# Substitutions in a minibinder against a Plasmodium longin domain protein

The starting design was a 63-residue minibinder that lay against its target, a longin domain-containing protein from Plasmodium, through an extended N-terminal segment and its first helix. Nothing here was measured experimentally: the structures and the effects on binding are all computed predictions.

Target sequence, possibly one domain of the protein: MCDAVLLCRVSDGLTLVETNSETKNMSHKFELKKLCKKLETFPKLSTIASNQFNYHFLIDNGIAYIAVFPLSYPKKLAFLFLNDICKQFNEELMIQYGTHSIDYRSIIETIEKPYSFIKFGMLSAYIY

Starting binder sequence: MLSLDVTIDPEAGSYESWRRMLRSILEIILEEEDISPEQRAAAERAYRRMMRQLREEFARAAQ

Modelled complex:
């Protein structure tokens, strides 16, 4: 079970989409906030452990797809989950901004406000 | 609290990318208010351990 999913712009860490699993534990939010300031250093796939959670990262085309799972959840399954999230987000970009002739990275870099992809809020459908 | 416990995969990034990531995690840990000398020493030991593992993984990948 996934505790949270976060999509961030790699260049500056701006939150594009965030899910919330209704947990009262705010420790992963503070840790993620700090990690998101460093995304430009991250490899394509990585996992960082904390005391309670694994933070899994997939970097693709200027966007970081981040999932928070319990330490017991298998890393390979978390990466498959992130690949699926990435695929679906790219499909949503195609629907919203047209066919694949559009440079979605350029569009993402022009966003000025966090949480600009509220309709991708159906992301929570991957968690329940 | 973050751990310097990272799964290194040479196919997922360059040596320099992984090195910078490990350094960034160390810096985040060391910036904690109220970090004790013991916690600081443990973080620095973990960083050295991870850097050794990084070098070993890339040496093995290079043959």
């Amino acid at each position: 079970m996934c505790d949270a999913v976060l999509l961030c712009r790699v260049s500056d860490g701006l939150t594009l989409v965030e899910t919330n699993s209704e947990t009262k534990n705010m420790s992963h939010k503070f840790e993620l906030k700090k990690l998101c300031k460093k995304l430009e250093t991250f490899p394509k796939l990585s996992t960082i452990a904390s005391n309670q959670f694994n933070y899994h990262f997939l970097i693709d085309n200027g966007i970081a797809y981040i999932a928070v799972f319990p330490l017991s959840y298998p890393k390979k399954l978390a990466f498959l989950f992130l690949n699926d999230i990435c695929k679906q987000f790219n499909e949503e970009l195609m629907i919203q901004y047209g066919t694949h002739s559009i440079d979605y990275r350029s569009i993402i870099e022009t966003i000025e406000k966090p949480y600009s992809f509220i309709k991708f809020g159906m992301l929570s459908a991957y968690i329940y | 609290m973050l751990s310097l416990d990272v799964t290194i995969d040479p196919e997922a990034g360059s040596y320099e990318s992984w090195r910078r990531m490990l350094r960034s995690i160390l810096e985040i840990i060391l910036e904690e208010e109220d970090i004790s000398p013991e916690q600081r020493a443990a973080a620095e030991r973990a960083y050295r351990r991870m850097m050794r593992q990084l070098r070993e993984e890339f040496a093995r990948a290079a043959q």

The binder's N-terminal loop ran along a target strand, with M1, S3, D5, T7 and A12 making main-chain hydrogen bonds to the stretch from target K44 to N51. Binder L2 nestled among target E31, L35 and Y55. From the binder's helix, W18, M21 and I25 covered a patch formed by target F42, P43, S46 and I48. Farther along, binder I28 leaned on the target helix, and binder E27 and E32 formed salt bridges with target K38 and K34, respectively.

Each round made one substitution in the reference, meaning the best design up to that point, and was judged against it.

## Round 1: D9P

D9P, in the binder's N-terminal loop, was predicted to be damaging. The aspartate had no lasting contact with the target, whereas the proline rested against target L45 and F79. Elsewhere some contacts formed, but binder W18 lost target S46 and binder R20 lost target T41. Proline restricts the backbone, and may have gained its own contacts at the expense of how the helix was seated.

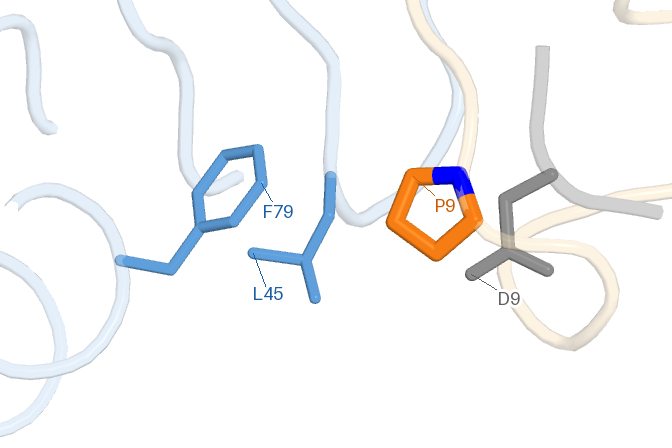
Binder D9P is shown with the old side chain in gray, the new one in orange, and target L45 and F79 in blue. The close-ups each come from a single predicted structure, whose polar contacts are dashed; the text goes by what most predictions agree on, which may be fewer bonds.

## Round 2: S3V

The loop substitution S3V was predicted to be tolerated, with no clear change, and was not kept. Valine preserved the main-chain hydrogen bond to target A49 and added a contact with target S50. A β-branched residue suits an extended chain, but this position probably contributed mainly through its backbone.

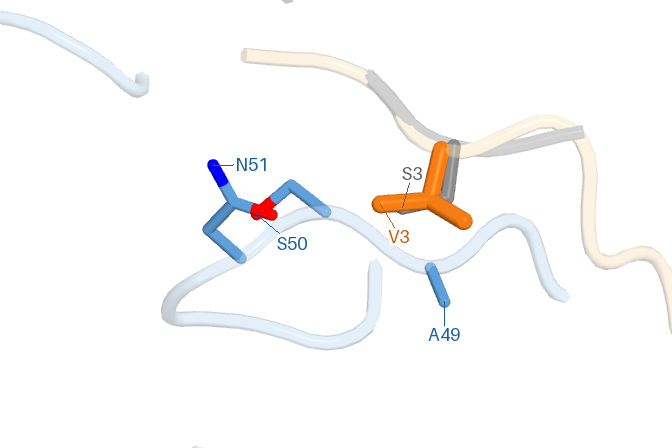
Binder S3V is shown beside target A49, S50 and N51.

## Round 3: L2F

L2F, near the binder's N-terminus, was also predicted to be tolerated, leaving the reference as it was. Phenylalanine stayed against target E31 and L35 but exchanged target Y55 for K34. Its neighbours M1 and S3 lost their main-chain pairing with the target while other contacts appeared, so the larger ring seemed to be accommodated without net benefit.

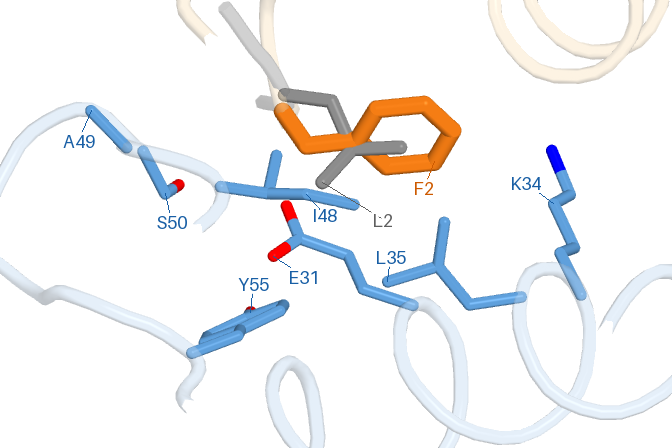
Binder L2F is shown among target residues including E31, K34, L35 and Y55.

## Round 4: I28A

Shortening a helix side chain with I28A was predicted to be tolerated, but brought no gain and was set aside. Isoleucine had lain against target K34 and L35, while alanine touched target K38, and the N-terminal hydrogen bonds rearranged. That so much side chain could go suggested that this packing contributed little.

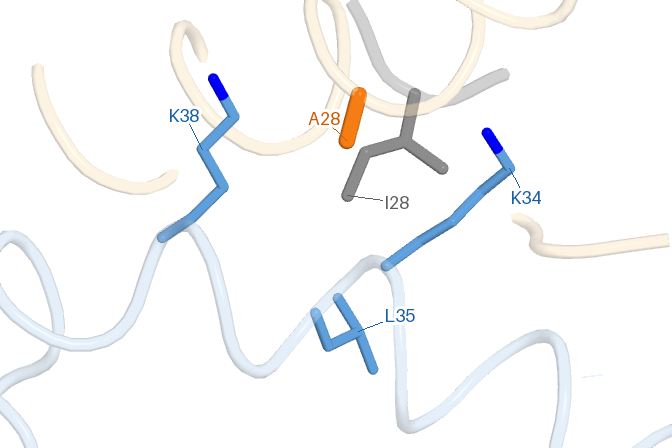
Binder I28A is shown facing target K34, L35 and K38.

## Round 5: D5Y

In the binder's loop, D5Y was predicted to be damaging. Tyrosine kept both the main-chain hydrogen bond and the packing that aspartate had made with target A49, and found no new partner. Binder T7 lost its backbone bond to target T47, although binder S3 gained a bond to A49. The ring may have disturbed the pairing along the strand, or the lost negative charge may have mattered.

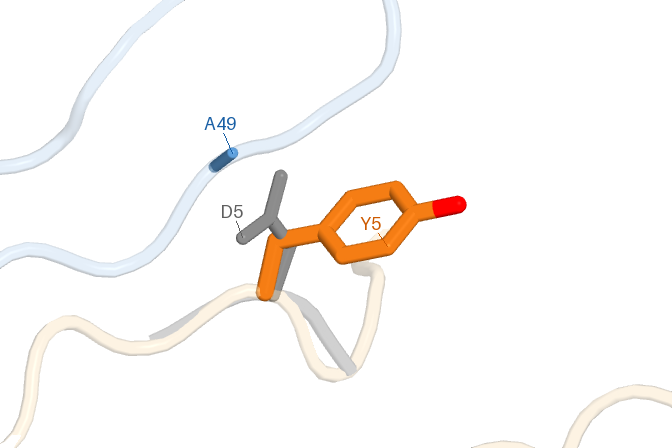
Binder D5Y is shown next to target A49.

## Round 6: I25F

The helix substitution I25F was predicted to be severely damaging. Isoleucine had sat against target I48, but the variant could not be placed reliably on the target, so its contacts cannot be described. A plausible inference is that the space beside I48 was too tight for a rigid aromatic ring.

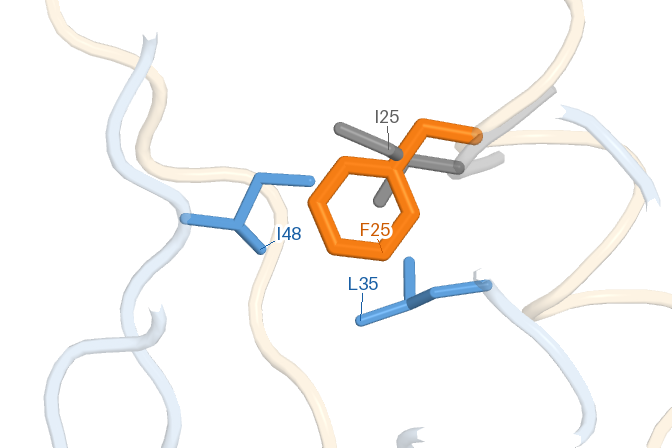
Binder I25F is shown with target L35 and I48.

## Round 7: S17E

S17E, early in the binder's helix, was predicted to be advantageous and was carried into a new reference. Serine had hydrogen-bonded to the backbone of target T41, whereas glutamate only grazed target T41 and P43. Elsewhere, binder S3 gained a bond to target A49 and binder I28 reached target K38, while binder M1 lost its bond to target N51. The same gains had appeared in variants that did not improve, so the contacts do not explain this result well.

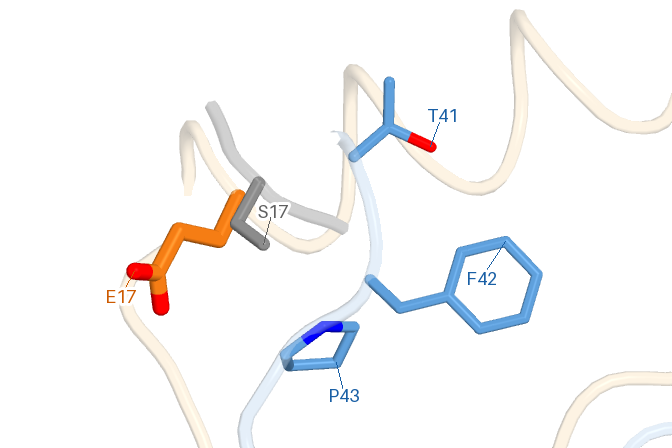
Binder S17E is shown near target T41, F42 and P43.

## Round 8: W18Y

Exchanging one aromatic helix residue for another, W18Y was predicted to be damaging. Tryptophan had covered target P43 and S46. Tyrosine kept P43 and hydrogen-bonded to the backbone of target L45, but no longer reached S46. The new polar bond apparently could not replace the broad face of the indole.

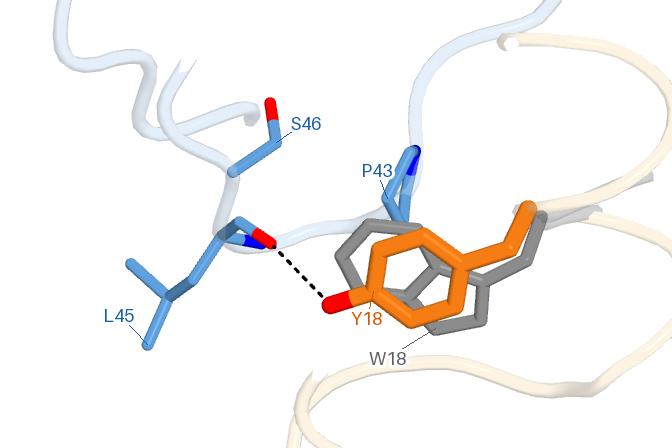
Binder W18Y is shown against target P43, L45 and S46.

## Round 9: M21A

M21A, one helical turn farther on, was predicted to be severely damaging. Methionine had stretched across target F42, P43, S46 and I48, while alanine made only glancing contact with target T41, F42 and P43. A long, flexible, nonpolar side chain can mould itself to such a patch, and removing it probably left a hollow in the middle of the interface.

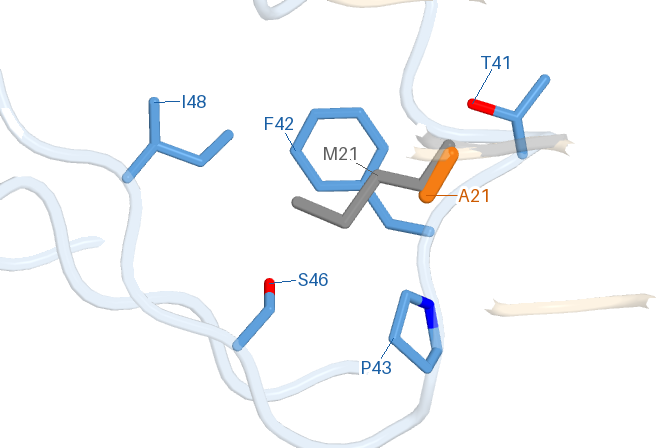
Binder M21A is shown with target T41, F42, P43, S46 and I48.

## Round 10: E17K

The charge reversal E17K was predicted to be advantageous, and this variant became the reference. Where glutamate had hardly engaged the target, lysine lay along target T41, F42 and P43 and hydrogen-bonded to the backbone of target E40. Its methylene chain offers nonpolar surface and its amine can donate a bond to a carbonyl, which a carboxylate cannot. That combination probably suited the end of the target helix.

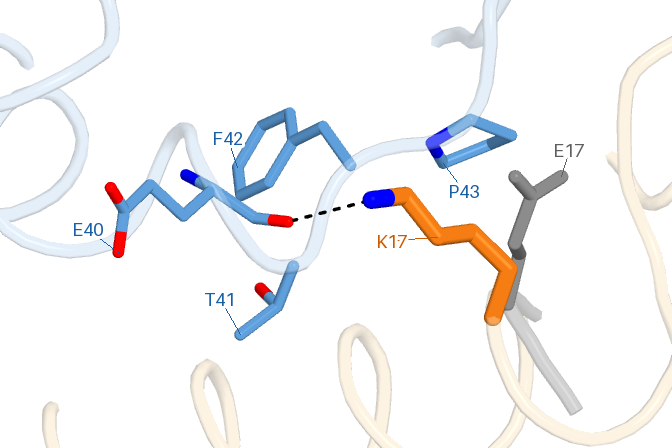
Binder E17K is shown alongside target E40, T41, F42 and P43.

## Round 11: W18Q

W18Q was predicted to be highly damaging. Glutamine still touched target P43 from the binder's helix but lost target S46, as tyrosine had. Aromatic rings stack well on proline, and a smaller, polar amide probably made a poor cover for this surface.

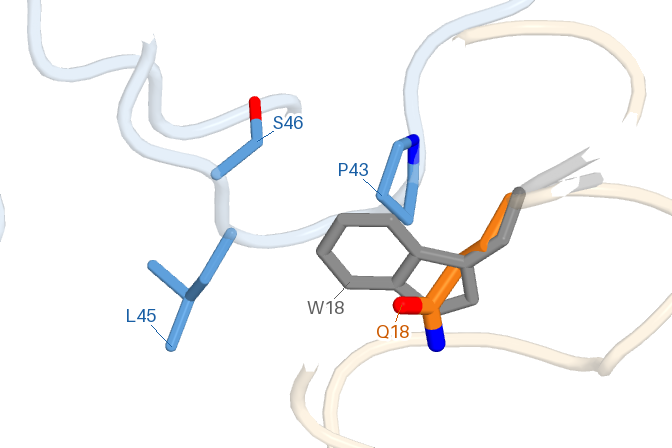
Binder W18Q is shown with target P43, L45 and S46.

## Round 12: I28M

The prediction for I28M was that it was tolerated, with no net change, so isoleucine stayed. Methionine held on to target K34 and L35 but not K38, and the salt bridge from binder E27 to target K38 also disappeared. Taken with the alanine result, this pointed to a helix position fairly indifferent to side-chain size.

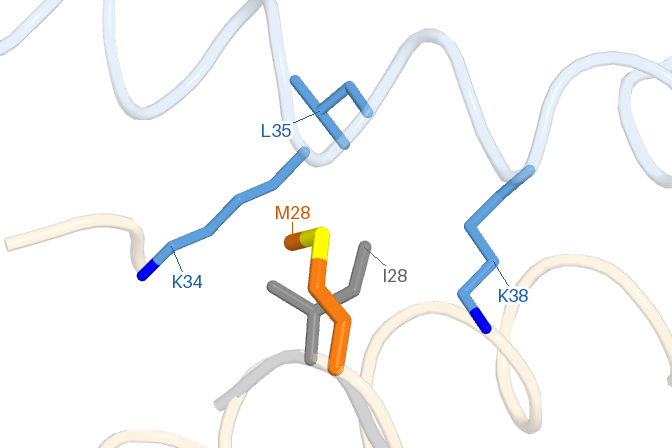
Binder I28M is shown opposite target K34, L35 and K38.

## Round 13: E27Y

Next door in the helix, E27Y was predicted to be tolerated and did not displace the reference. The salt bridge to target K38 vanished, tyrosine found no persistent partner, and binder I28 also lost touch with K38. Surface salt bridges compete with water and often contribute little, which may have been the case here.

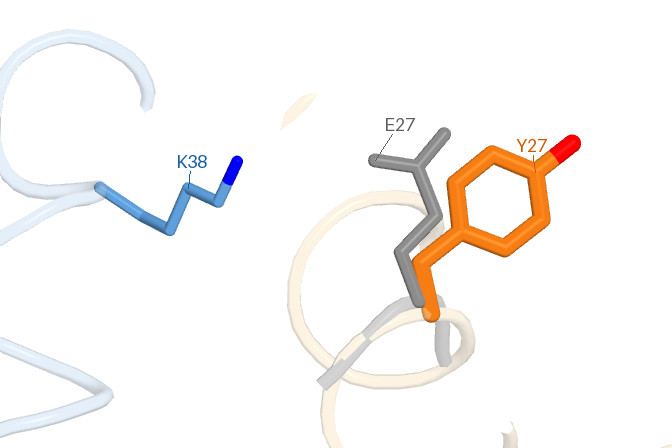
Binder E27Y is shown near target K38.

## Round 14: T7D

T7D, in the binder's loop, was predicted to be advantageous and joined K17 in the reference. Threonine had paired its backbone with target T47 and rested against target K75. Aspartate gave up that pairing and formed a salt bridge with K75. Binder L2, S3 and D5 lost hydrogen bonds too, while binder M21 gained a main-chain bond to target T41. The charge pair, perhaps helped by a small shift of the helix, seemed to outweigh the losses.

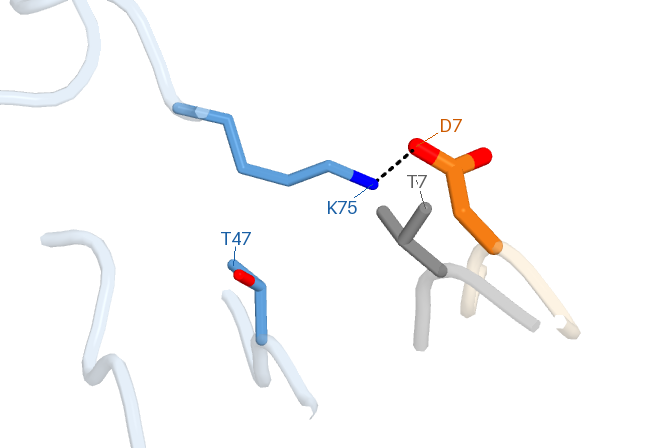
Binder T7D is shown with target T47 and K75.

## Round 15: K17E

Restoring glutamate with K17E, now alongside binder D7, was predicted to be severely damaging. Lysine's bond to the backbone of target E40 and its packing against target P43 gave way to faint contact with target T41 and P43. Binder M21 lost its bond to T41, and the return of hydrogen bonds at binder L2, S3 and D5 did not compensate. This supported the inference that lysine's reach and hydrogen bond donor mattered here.

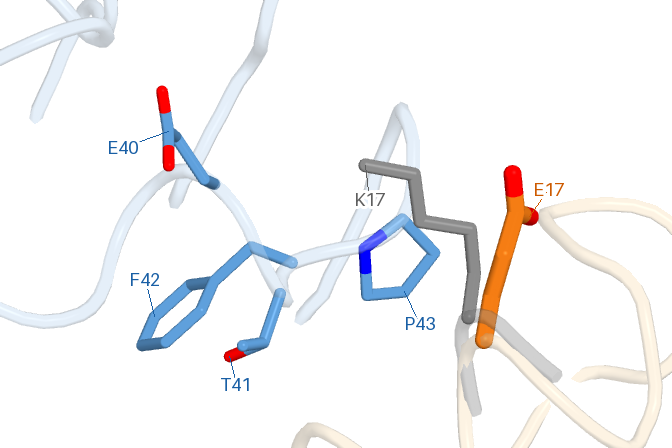
Binder K17E is shown beside target E40, T41, F42 and P43.

## Round 16: D5R

Another charge reversal, D5R in the loop, was predicted to be damaging. Aspartate had no stable target contact in this reference, whereas arginine paired with and lay against target A49 and bonded to the backbone of target S50. Other loop hydrogen bonds returned, though binder M21 lost its bond to target T41. The added contacts do not account for the outcome. Since tyrosine also fared poorly, a small or acidic residue may be preferable here, facing a lysine-rich target.

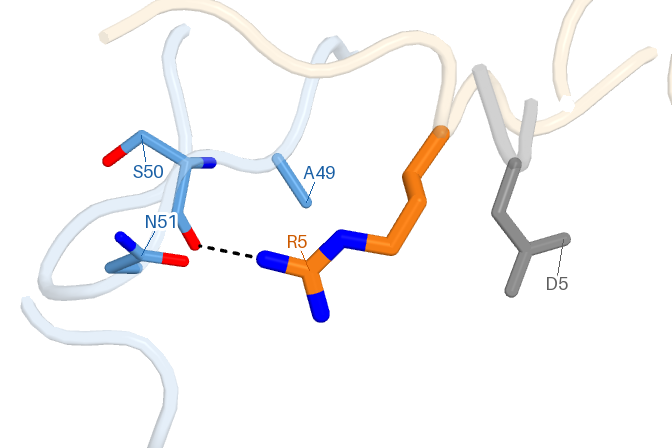
Binder D5R is shown along target A49, S50 and N51.

## Round 17: W18Y

Repeated with binder D7 and K17 in place, W18Y was predicted to be severely damaging. Tyrosine again kept target P43 and lost target S46, this time without a hydrogen bond to target L45. Binder K17 also slipped off P43, though it gained a bond to the backbone of target F42. The penalty may have been larger than before because the indole also helped to position the neighbouring lysine.

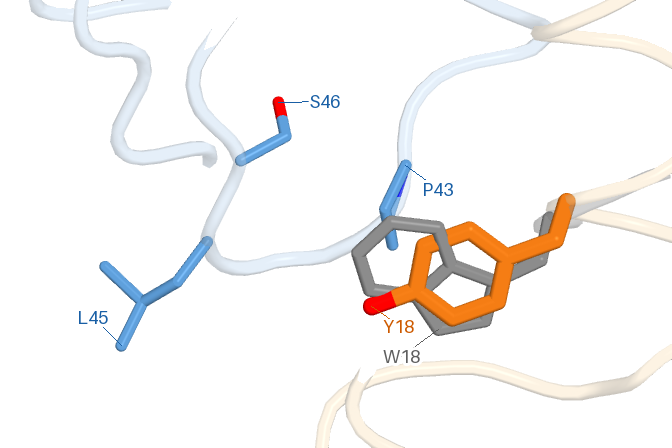
Binder W18Y is shown next to target P43, L45 and S46.

## The final design and what the target favors

The best design was the reference from round 14, which differed from the start by T7D+S17K. It was predicted to be far better than the starting design, and its interface was modelled with confidence.

Final binder sequence: MLSLDVDIDPEAGSYEKWRRMLRSILEIILEEEDISPEQRAAAERAYRRMMRQLREEFARAAQ

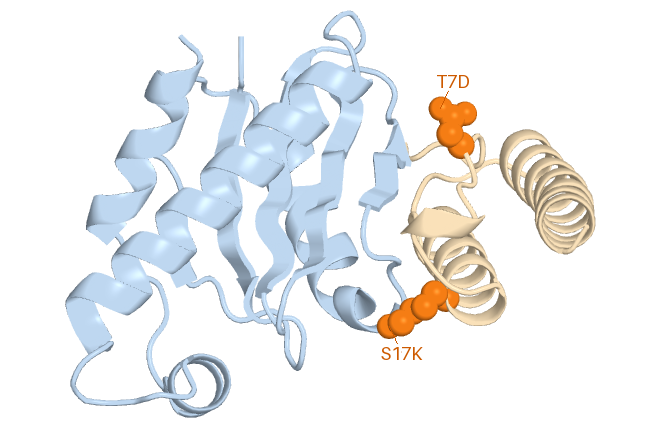
The final complex is shown with the target in pale blue, the binder in pale orange, and the substituted side chains D7 and K17 as orange spheres.

The predictions favor a binder whose helix closely covers target F42, P43, S46 and I48. That calls for tryptophan at binder position 18, a long nonpolar side chain such as methionine at 21, and a compact aliphatic one such as isoleucine at 25. Around this core they favor lysine at 17, reaching the backbone of target E40, and aspartate at 7, paired with target K75.

Binder positions 2, 3, 27 and 28 accepted the substitutions tried without predicted gain. The changes to avoid are smaller side chains at 18 or 21, an aromatic ring at 25, a return to glutamate at 17, proline at 9, and bulky replacements for the aspartate at 5. Extra contacts along the target strand were a poor guide to improvement, and the predictions favor keeping the nonpolar core intact while placing suitable charged side chains at its rim.